Interviewer: Which surface does this antibody Fv cover on its target, a DUF4248 domain-containing protein from Porphyromonadaceae?

The target sequence: MRTMKTPTQASCEVPPLEFRAYAVKELATLYFPHCEPGYAGRCLRRLIRRDPELLRQLQERGYRTRAHYLPPVAVQVLLEHLGTPQDFYEILRKS

The starting design: VH: QVQLVESGGGVAQPGRSLRLSCAASGFAFDLYNMHWVRQAPGKGLEWVAGINNDGSEKYYTDSVKGRFTISRDNSRSTLYLDINSLRAEDTAVYYCARAKNPTSKATLGLWGLGTLVTVSS VL: DIQVTQSPSSLSAFVGDRVTITCRASQGISNYLNWYQQKPGRAPKLLISSASRLQRGVPSRFTASGSGTHFTLTISSLQPEDFATYYCQQDYDYSNPAFGGGTKVDIK

Folding the sequences together gives this model.
């Protein structure tokens, strides 16, 4: 029997994202924690390219192809779309 | 182009089976929860079934349990609904719907145009 | 299972009127309540998520609020293009994310 439960807003095991600019490689290692950092960066950029809605929202907040950094408002867009790094890691592990 | 395209609807007799398909394009299909929602003519929306990103969790509304099977083929970016033992009350437009984003479970942010299933004796 | 009940089931109003639609849940669902708009002959469209978050492209005349068991969708100045049926949906229990019965809004 399935138990009905609210998703917990408990803190994840990784540090929460702060409202600041992040290097794309820095974010990528949080979202793809089992990948080498260069590869993680390519994975994150590929994910963005393959998701037109995410790409459009990021571009509206100053993201450009091959940018090394995401401004704070773009980081918020990523967080809203993918969830926390812990949330997304669980999604990626299953796929 | 981000889109969902349903197919497989049509006229069927009670007791028969039908497979609905939903072809997804323009997004990373294997990251998203997917759903089927139906609407009988002149009636409201009824959520029918849902499936998580890798297909390991499947959920159904009570009225279709045991008769409907939701499944997905991530290599073909396709969602399925196998409808067995069709009944007249299964007559509806069936919509394919995608969760709003990869972390969303059942907030339905992208919809297809639907495919009509008519069950007539 | 969690039931969501909409009221009214239908209404008619003039262009420019303020319209309020109510959704009540059979148990507390925090802010896990979504609103959809469906125009005749078309697929539904997500308007509001998480009780109050307007989706991109939704006009600012739409507002929504609520938590727990009582939720509202308000159109502050009804426009001709707002002729549609509106549905609430709980996704607190995402294994059975039920829709409300809908509210048909007719423009006089």

Designer: Mostly a helical face and its adjoining loops, from Leu47 to Pro52 and Glu80 to Lys94, plus the N-terminal tail. Target residues have no prefix, while H: and L: mark the binder's heavy and light chains, each numbered sequentially. Every structure and binding verdict here is computed, not measured.

Interviewer: H:Thr103, in CDR-H3, rests against Leu82, Gly83 and Ile91. Would switching to H:T103D improve our hit?

Designer: No, a large predicted setback, with no reliable pose. A carboxylate probably suits this nonpolar patch poorly, especially with Asp87 nearby.

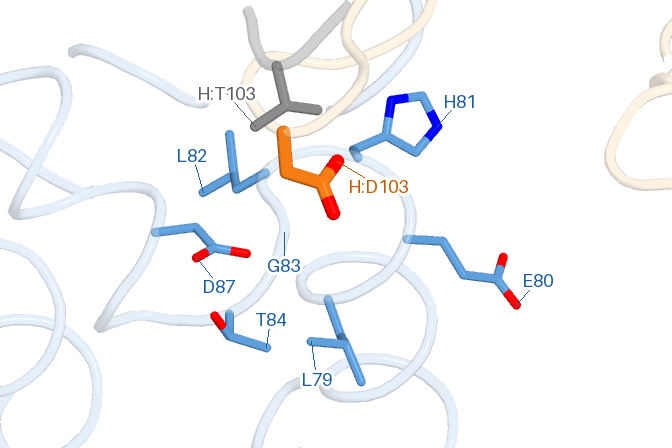
H:T103D near Leu82, Gly83 and Asp87, with the old side chain gray, the new one orange and target residues blue. Only one of the repeated predictions is pictured each time, with dashes for its possible hydrogen bonds; the text follows the consensus of the predictions, so the two can differ.

Interviewer: L:Tyr32, in CDR-L1, has no consistent target contact. Is L:Y32R worth synthesizing for tighter binding?

Designer: Probably not; predicted binding looks unchanged. Arginine finds no partner either, though the pose shifts and H:Thr103 leaves Ile91.

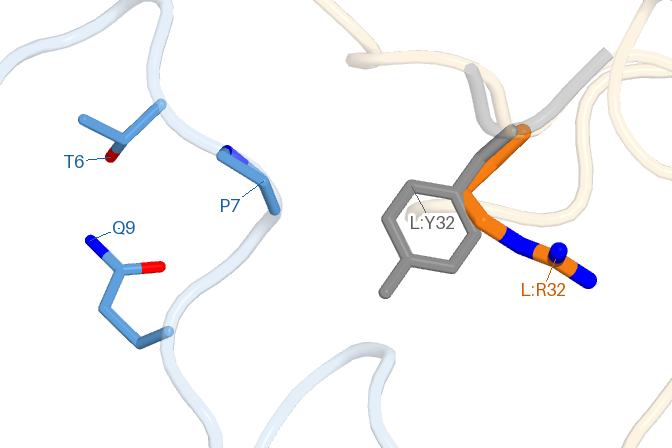
L:Y32R with Thr6, Pro7 and Gln9.

Interviewer: H:Asn53, in CDR-H2, grazes Ile91, Lys94 and Ser95, while L:Tyr92, in CDR-L3, lies against Met4. What is expected from H:N53K with L:Y92D?

Designer: Probably much diminished binding, and the model settles on no pose. The lysine might repel Lys94, or aspartate might suit Met4 poorly; their effects can't be separated.

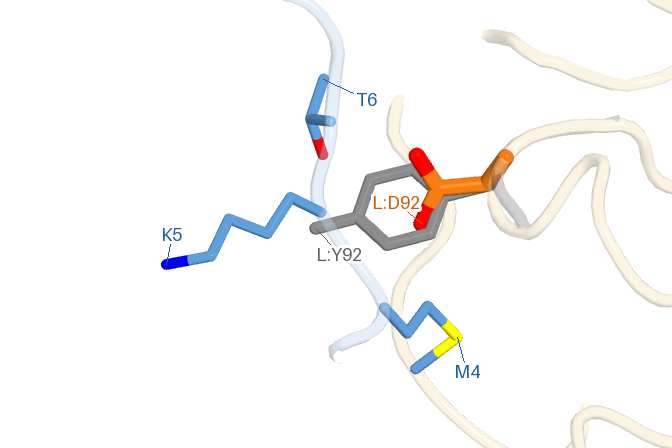
L:Y92D laid onto the earlier pose, near Met4, Lys5 and Thr6.

Interviewer: H:Leu31, in CDR-H1, meets Leu47, and L:Tyr94, in CDR-L3, has no regular partner. Is H:L31F plus L:Y94I a gain in affinity?

Designer: No, predicted affinity falls sharply, and the placement becomes uncertain. A rigid ring may fit badly where leucine sits, but either edit could be responsible.

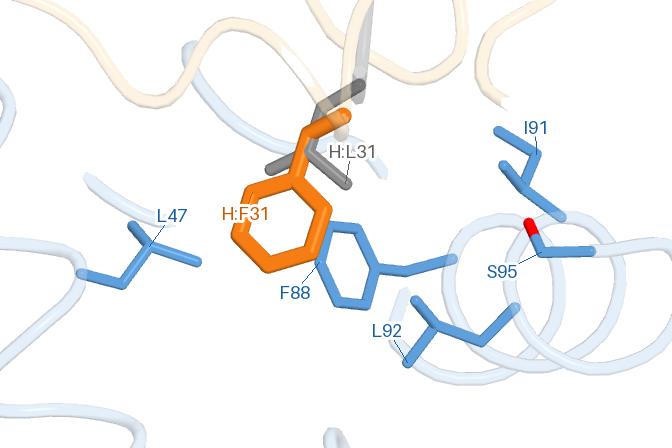
H:L31F with Leu47, Phe88 and Ile91.

Interviewer: Does binding survive H:L31D, replacing that same partner of Leu47, together with H:A99I, at a CDR-H3 residue without lasting target contact?

Designer: No, it is predicted to weaken greatly, with no dependable pose. Aspartate would put charge against a hydrophobic residue, although the larger isoleucine could also distort CDR-H3.

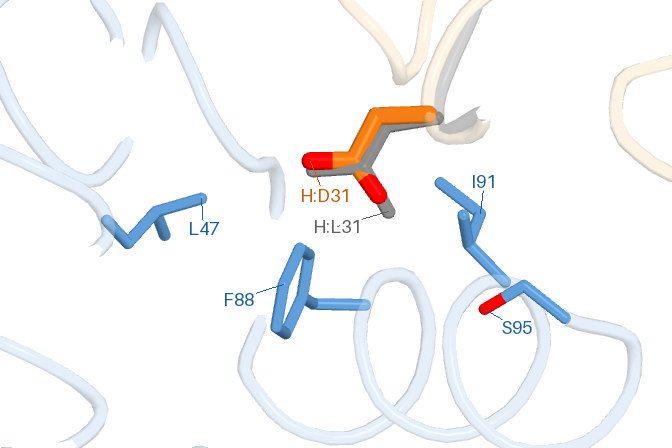
H:L31D laid onto the earlier pose, near Leu47, Phe88 and Ile91.

Interviewer: H:Gly26, in CDR-H1, just brushes Arg50 and Pro52. Is the H:G26Y mutant going to bind worse?

Designer: Yes, worse in the prediction, and its position on the target is unresolved. The loop may need glycine's backbone freedom, or lack room for a ring.

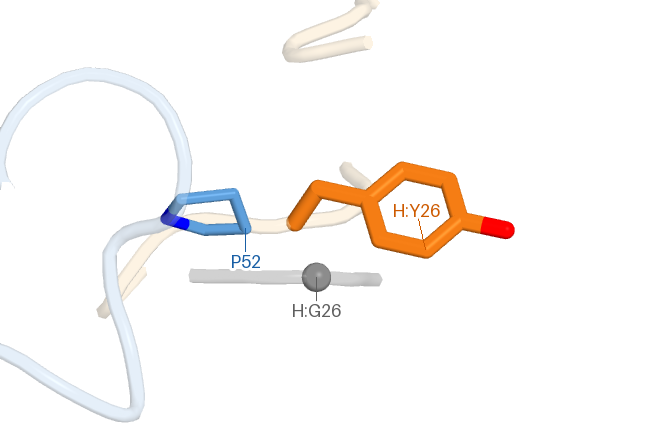
H:G26Y beside Pro52.

Interviewer: Back to H:Thr103, against Leu82, Gly83 and Ile91. Would swapping the parent sequence for H:T103V help?

Designer: Yes, a predicted improvement, so this becomes the parent sequence. Valine keeps Leu82 and Gly83 and touches Asp87 in place of Ile91. It has threonine's shape with a methyl replacing the hydroxyl. Taken with the aspartate mutant, that suggests this spot prefers a nonpolar side chain.

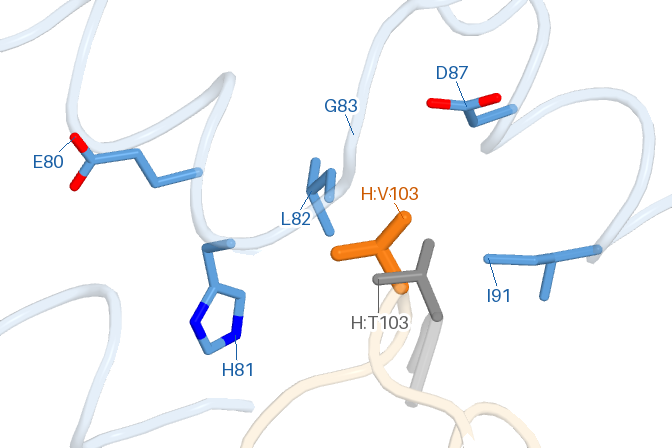
H:T103V with Leu82, Gly83, Asp87 and Ile91.

Interviewer: H:Tyr32, in CDR-H1, hydrogen-bonds to Asp51. Is H:Y32K worth making?

Designer: Probably not; computed binding stays about level. Lysine only skims His81, and the pose moves. H:Val2 trades Pro52 for Glu53, and the backbones of H:Gly26 and H:Ala28 bond to Glu53 and Asp51 respectively. Meanwhile H:Asn53 loses a hydrogen bond to the Ile91 backbone and H:Asp54 leaves Lys94, so gains and losses may cancel.

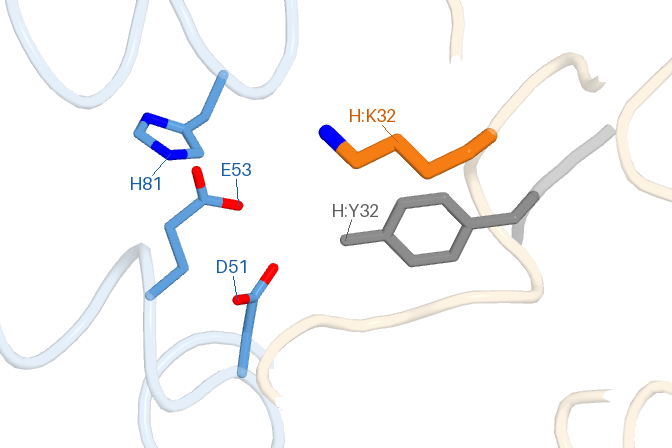
H:Y32K with Asp51, Glu53 and His81.

Interviewer: In the current parent sequence, L:Tyr92 leans on Pro7. What should we expect from L:Y92H?

Designer: Probably unchanged binding. Histidine makes only glancing contact with Thr3, which suggests the Pro7 contact contributes little.

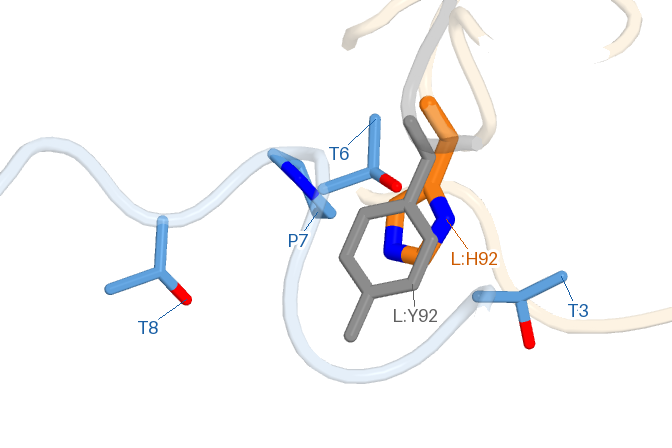
L:Y92H with Thr3, Thr6 and Pro7.

Interviewer: L:Tyr94 now sits against Met4. Does L:Y94H gain affinity?

Designer: No, modelled affinity is about the same. Histidine holds no stable contact, so this touch on the tail also seems dispensable.

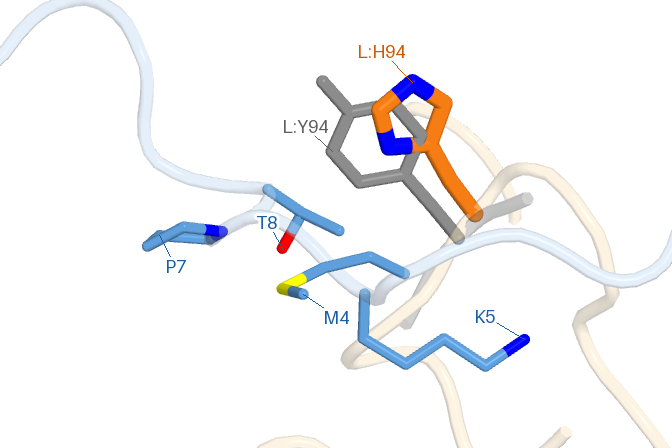
L:Y94H with Met4, Lys5 and Pro7.

Interviewer: H:Asp54, in CDR-H2, lies against Lys94, and H:Pro102, in CDR-H3, against His81. Does binding come through H:D54I with H:P102V intact?

Designer: Yes, and it is predicted to improve, so both edits join the parent sequence. H:Ile54 contacts Lys94 and Ser95. H:Val102 nestles against His81, Leu82 and Phe88, and both it and H:Val103 form backbone hydrogen bonds with His81. The pose shifts, parting H:Val2 from Pro52 and H:Asn53 from Ile91. Valine has the backbone NH that proline lacks, which may help alongside the extra packing, but neither edit can take the credit alone.

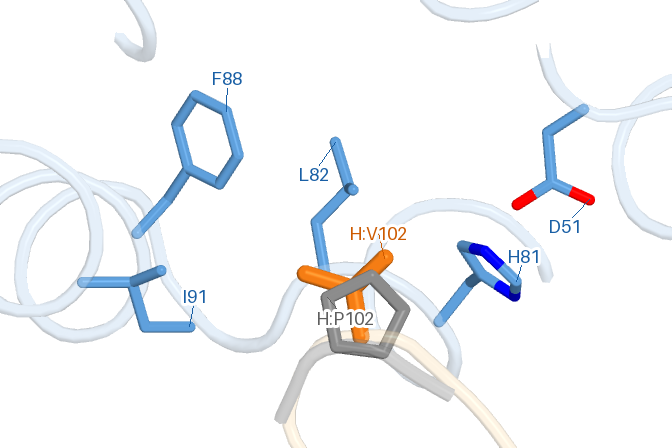
H:P102V with His81, Leu82 and Phe88.

Interviewer: H:Asn101, in CDR-H3, hydrogen-bonds to the Glu80 backbone and touches His81. Will H:N101L bind worse?

Designer: Yes, far worse by prediction. Leucine still touches His81 but cannot make the side-chain hydrogen bond, which likely anchors the loop. Elsewhere, H:Tyr32 gains packing on Asp51 and H:Lys105 moves away from the like-charged Lys94, apparently without compensating.

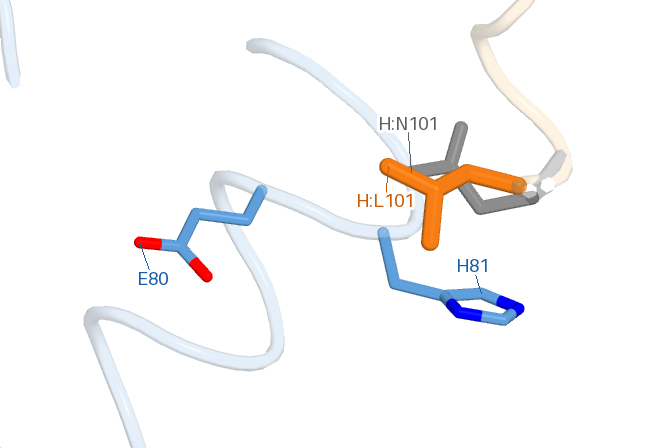
H:N101L with Glu80 and His81, the old binder laid onto the new pose.

Interviewer: H:Tyr32 currently hydrogen-bonds to Asp51 and His81. Would replacing the parent sequence with H:Y32R improve our hit?

Designer: Yes, the models favor it, and it is carried forward. Arginine forms a salt bridge with Glu53. As the pose shifts, H:Gly26 bonds to the Glu53 backbone, H:Ala28 moves from Arg50 to Asp51, and L:Asp93 meets Met4, while H:Val103 loses its bond to His81. Lysine made no such bridge, so arginine's reach and broad guanidinium group may matter beyond charge, though the two mutants have different parent sequences.

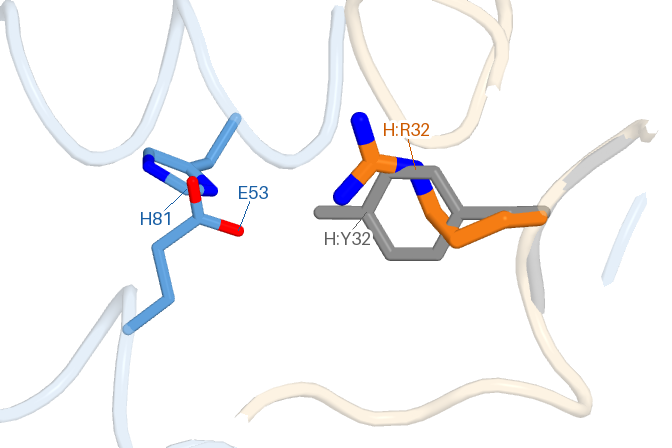
H:Y32R with Glu53 and His81, the old binder laid onto the new pose.

Interviewer: L:Tyr92 rests on Met4 at this point. Is L:Y92L worth synthesizing?

Designer: Probably not; expected binding hardly changes. Leucine keeps no regular contact, again suggesting that the tail offers little grip.

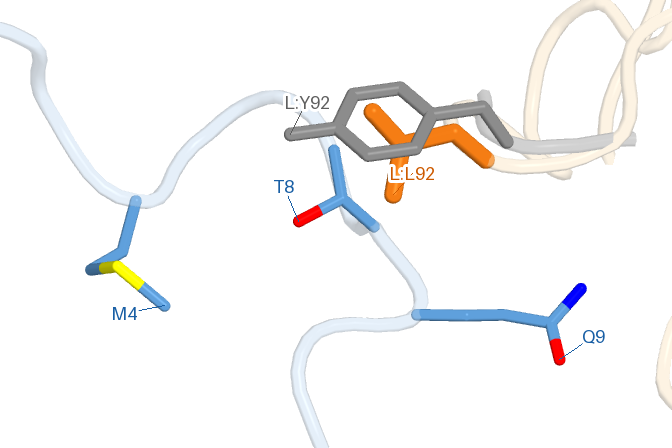
L:Y92L with Met4, Thr8 and Gln9.

Interviewer: L:Ser52, in CDR-L2, makes no sustained target contact. What is the expected outcome of L:S52T?

Designer: Probably unchanged binding. Threonine likewise stays clear of the target, and L:Asp93 lets go of Met4 at no apparent cost.

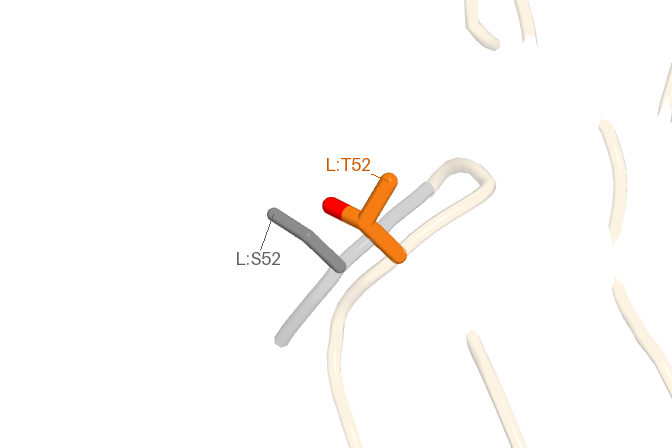
L:S52T, with no target residue close enough to be drawn.

Interviewer: Which design comes out best overall?

Designer: The one carrying H:Y32R, H:D54I, H:P102V and H:T103V. It is predicted to bind far better than the start, with a confidently modelled interface.

Its sequence: VH: QVQLVESGGGVAQPGRSLRLSCAASGFAFDLRNMHWVRQAPGKGLEWVAGINNIGSEKYYTDSVKGRFTISRDNSRSTLYLDINSLRAEDTAVYYCARAKNVVSKATLGLWGLGTLVTVSS VL: DIQVTQSPSSLSAFVGDRVTITCRASQGISNYLNWYQQKPGRAPKLLISSASRLQRGVPSRFTASGSGTHFTLTISSLQPEDFATYYCQQDYDYSNPAFGGGTKVDIK

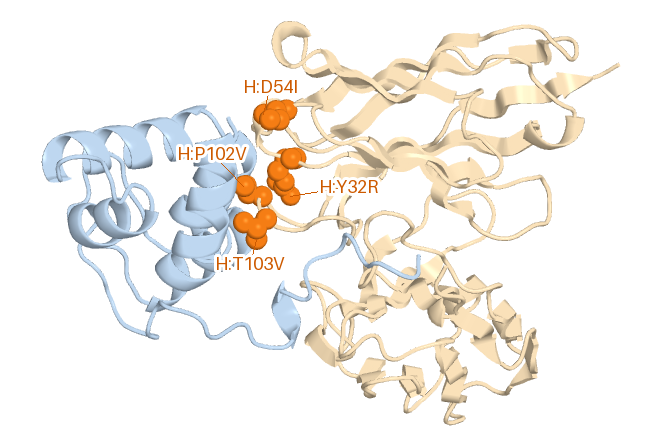
The final complex, with the target pale blue, the binder pale orange and side chains that differ from the start as orange spheres.

Interviewer: So what does this target want from a binder?

Designer: The predictions favor an interface carried by the heavy chain. CDR-H3 covers Glu80 to Phe88, with asparagine at H:101 bonding to the Glu80 backbone and compact nonpolar side chains at H:102 and H:103. Isoleucine at H:54 suits Lys94 and Ser95, though it is only seen together with H:Val102. On the other side, the models favor arginine at H:32, which joins H:Arg98 in pairing with Glu53, while H:Asp30 pairs with Arg50.

They argue against aspartate at H:103, leucine at H:101 and a bulky ring at H:26. Keeping H:Leu31 against Leu47 looks prudent, although both its replacements come with a second edit. Single light-chain edits, including those facing the target's tail, leave predicted binding about where it is.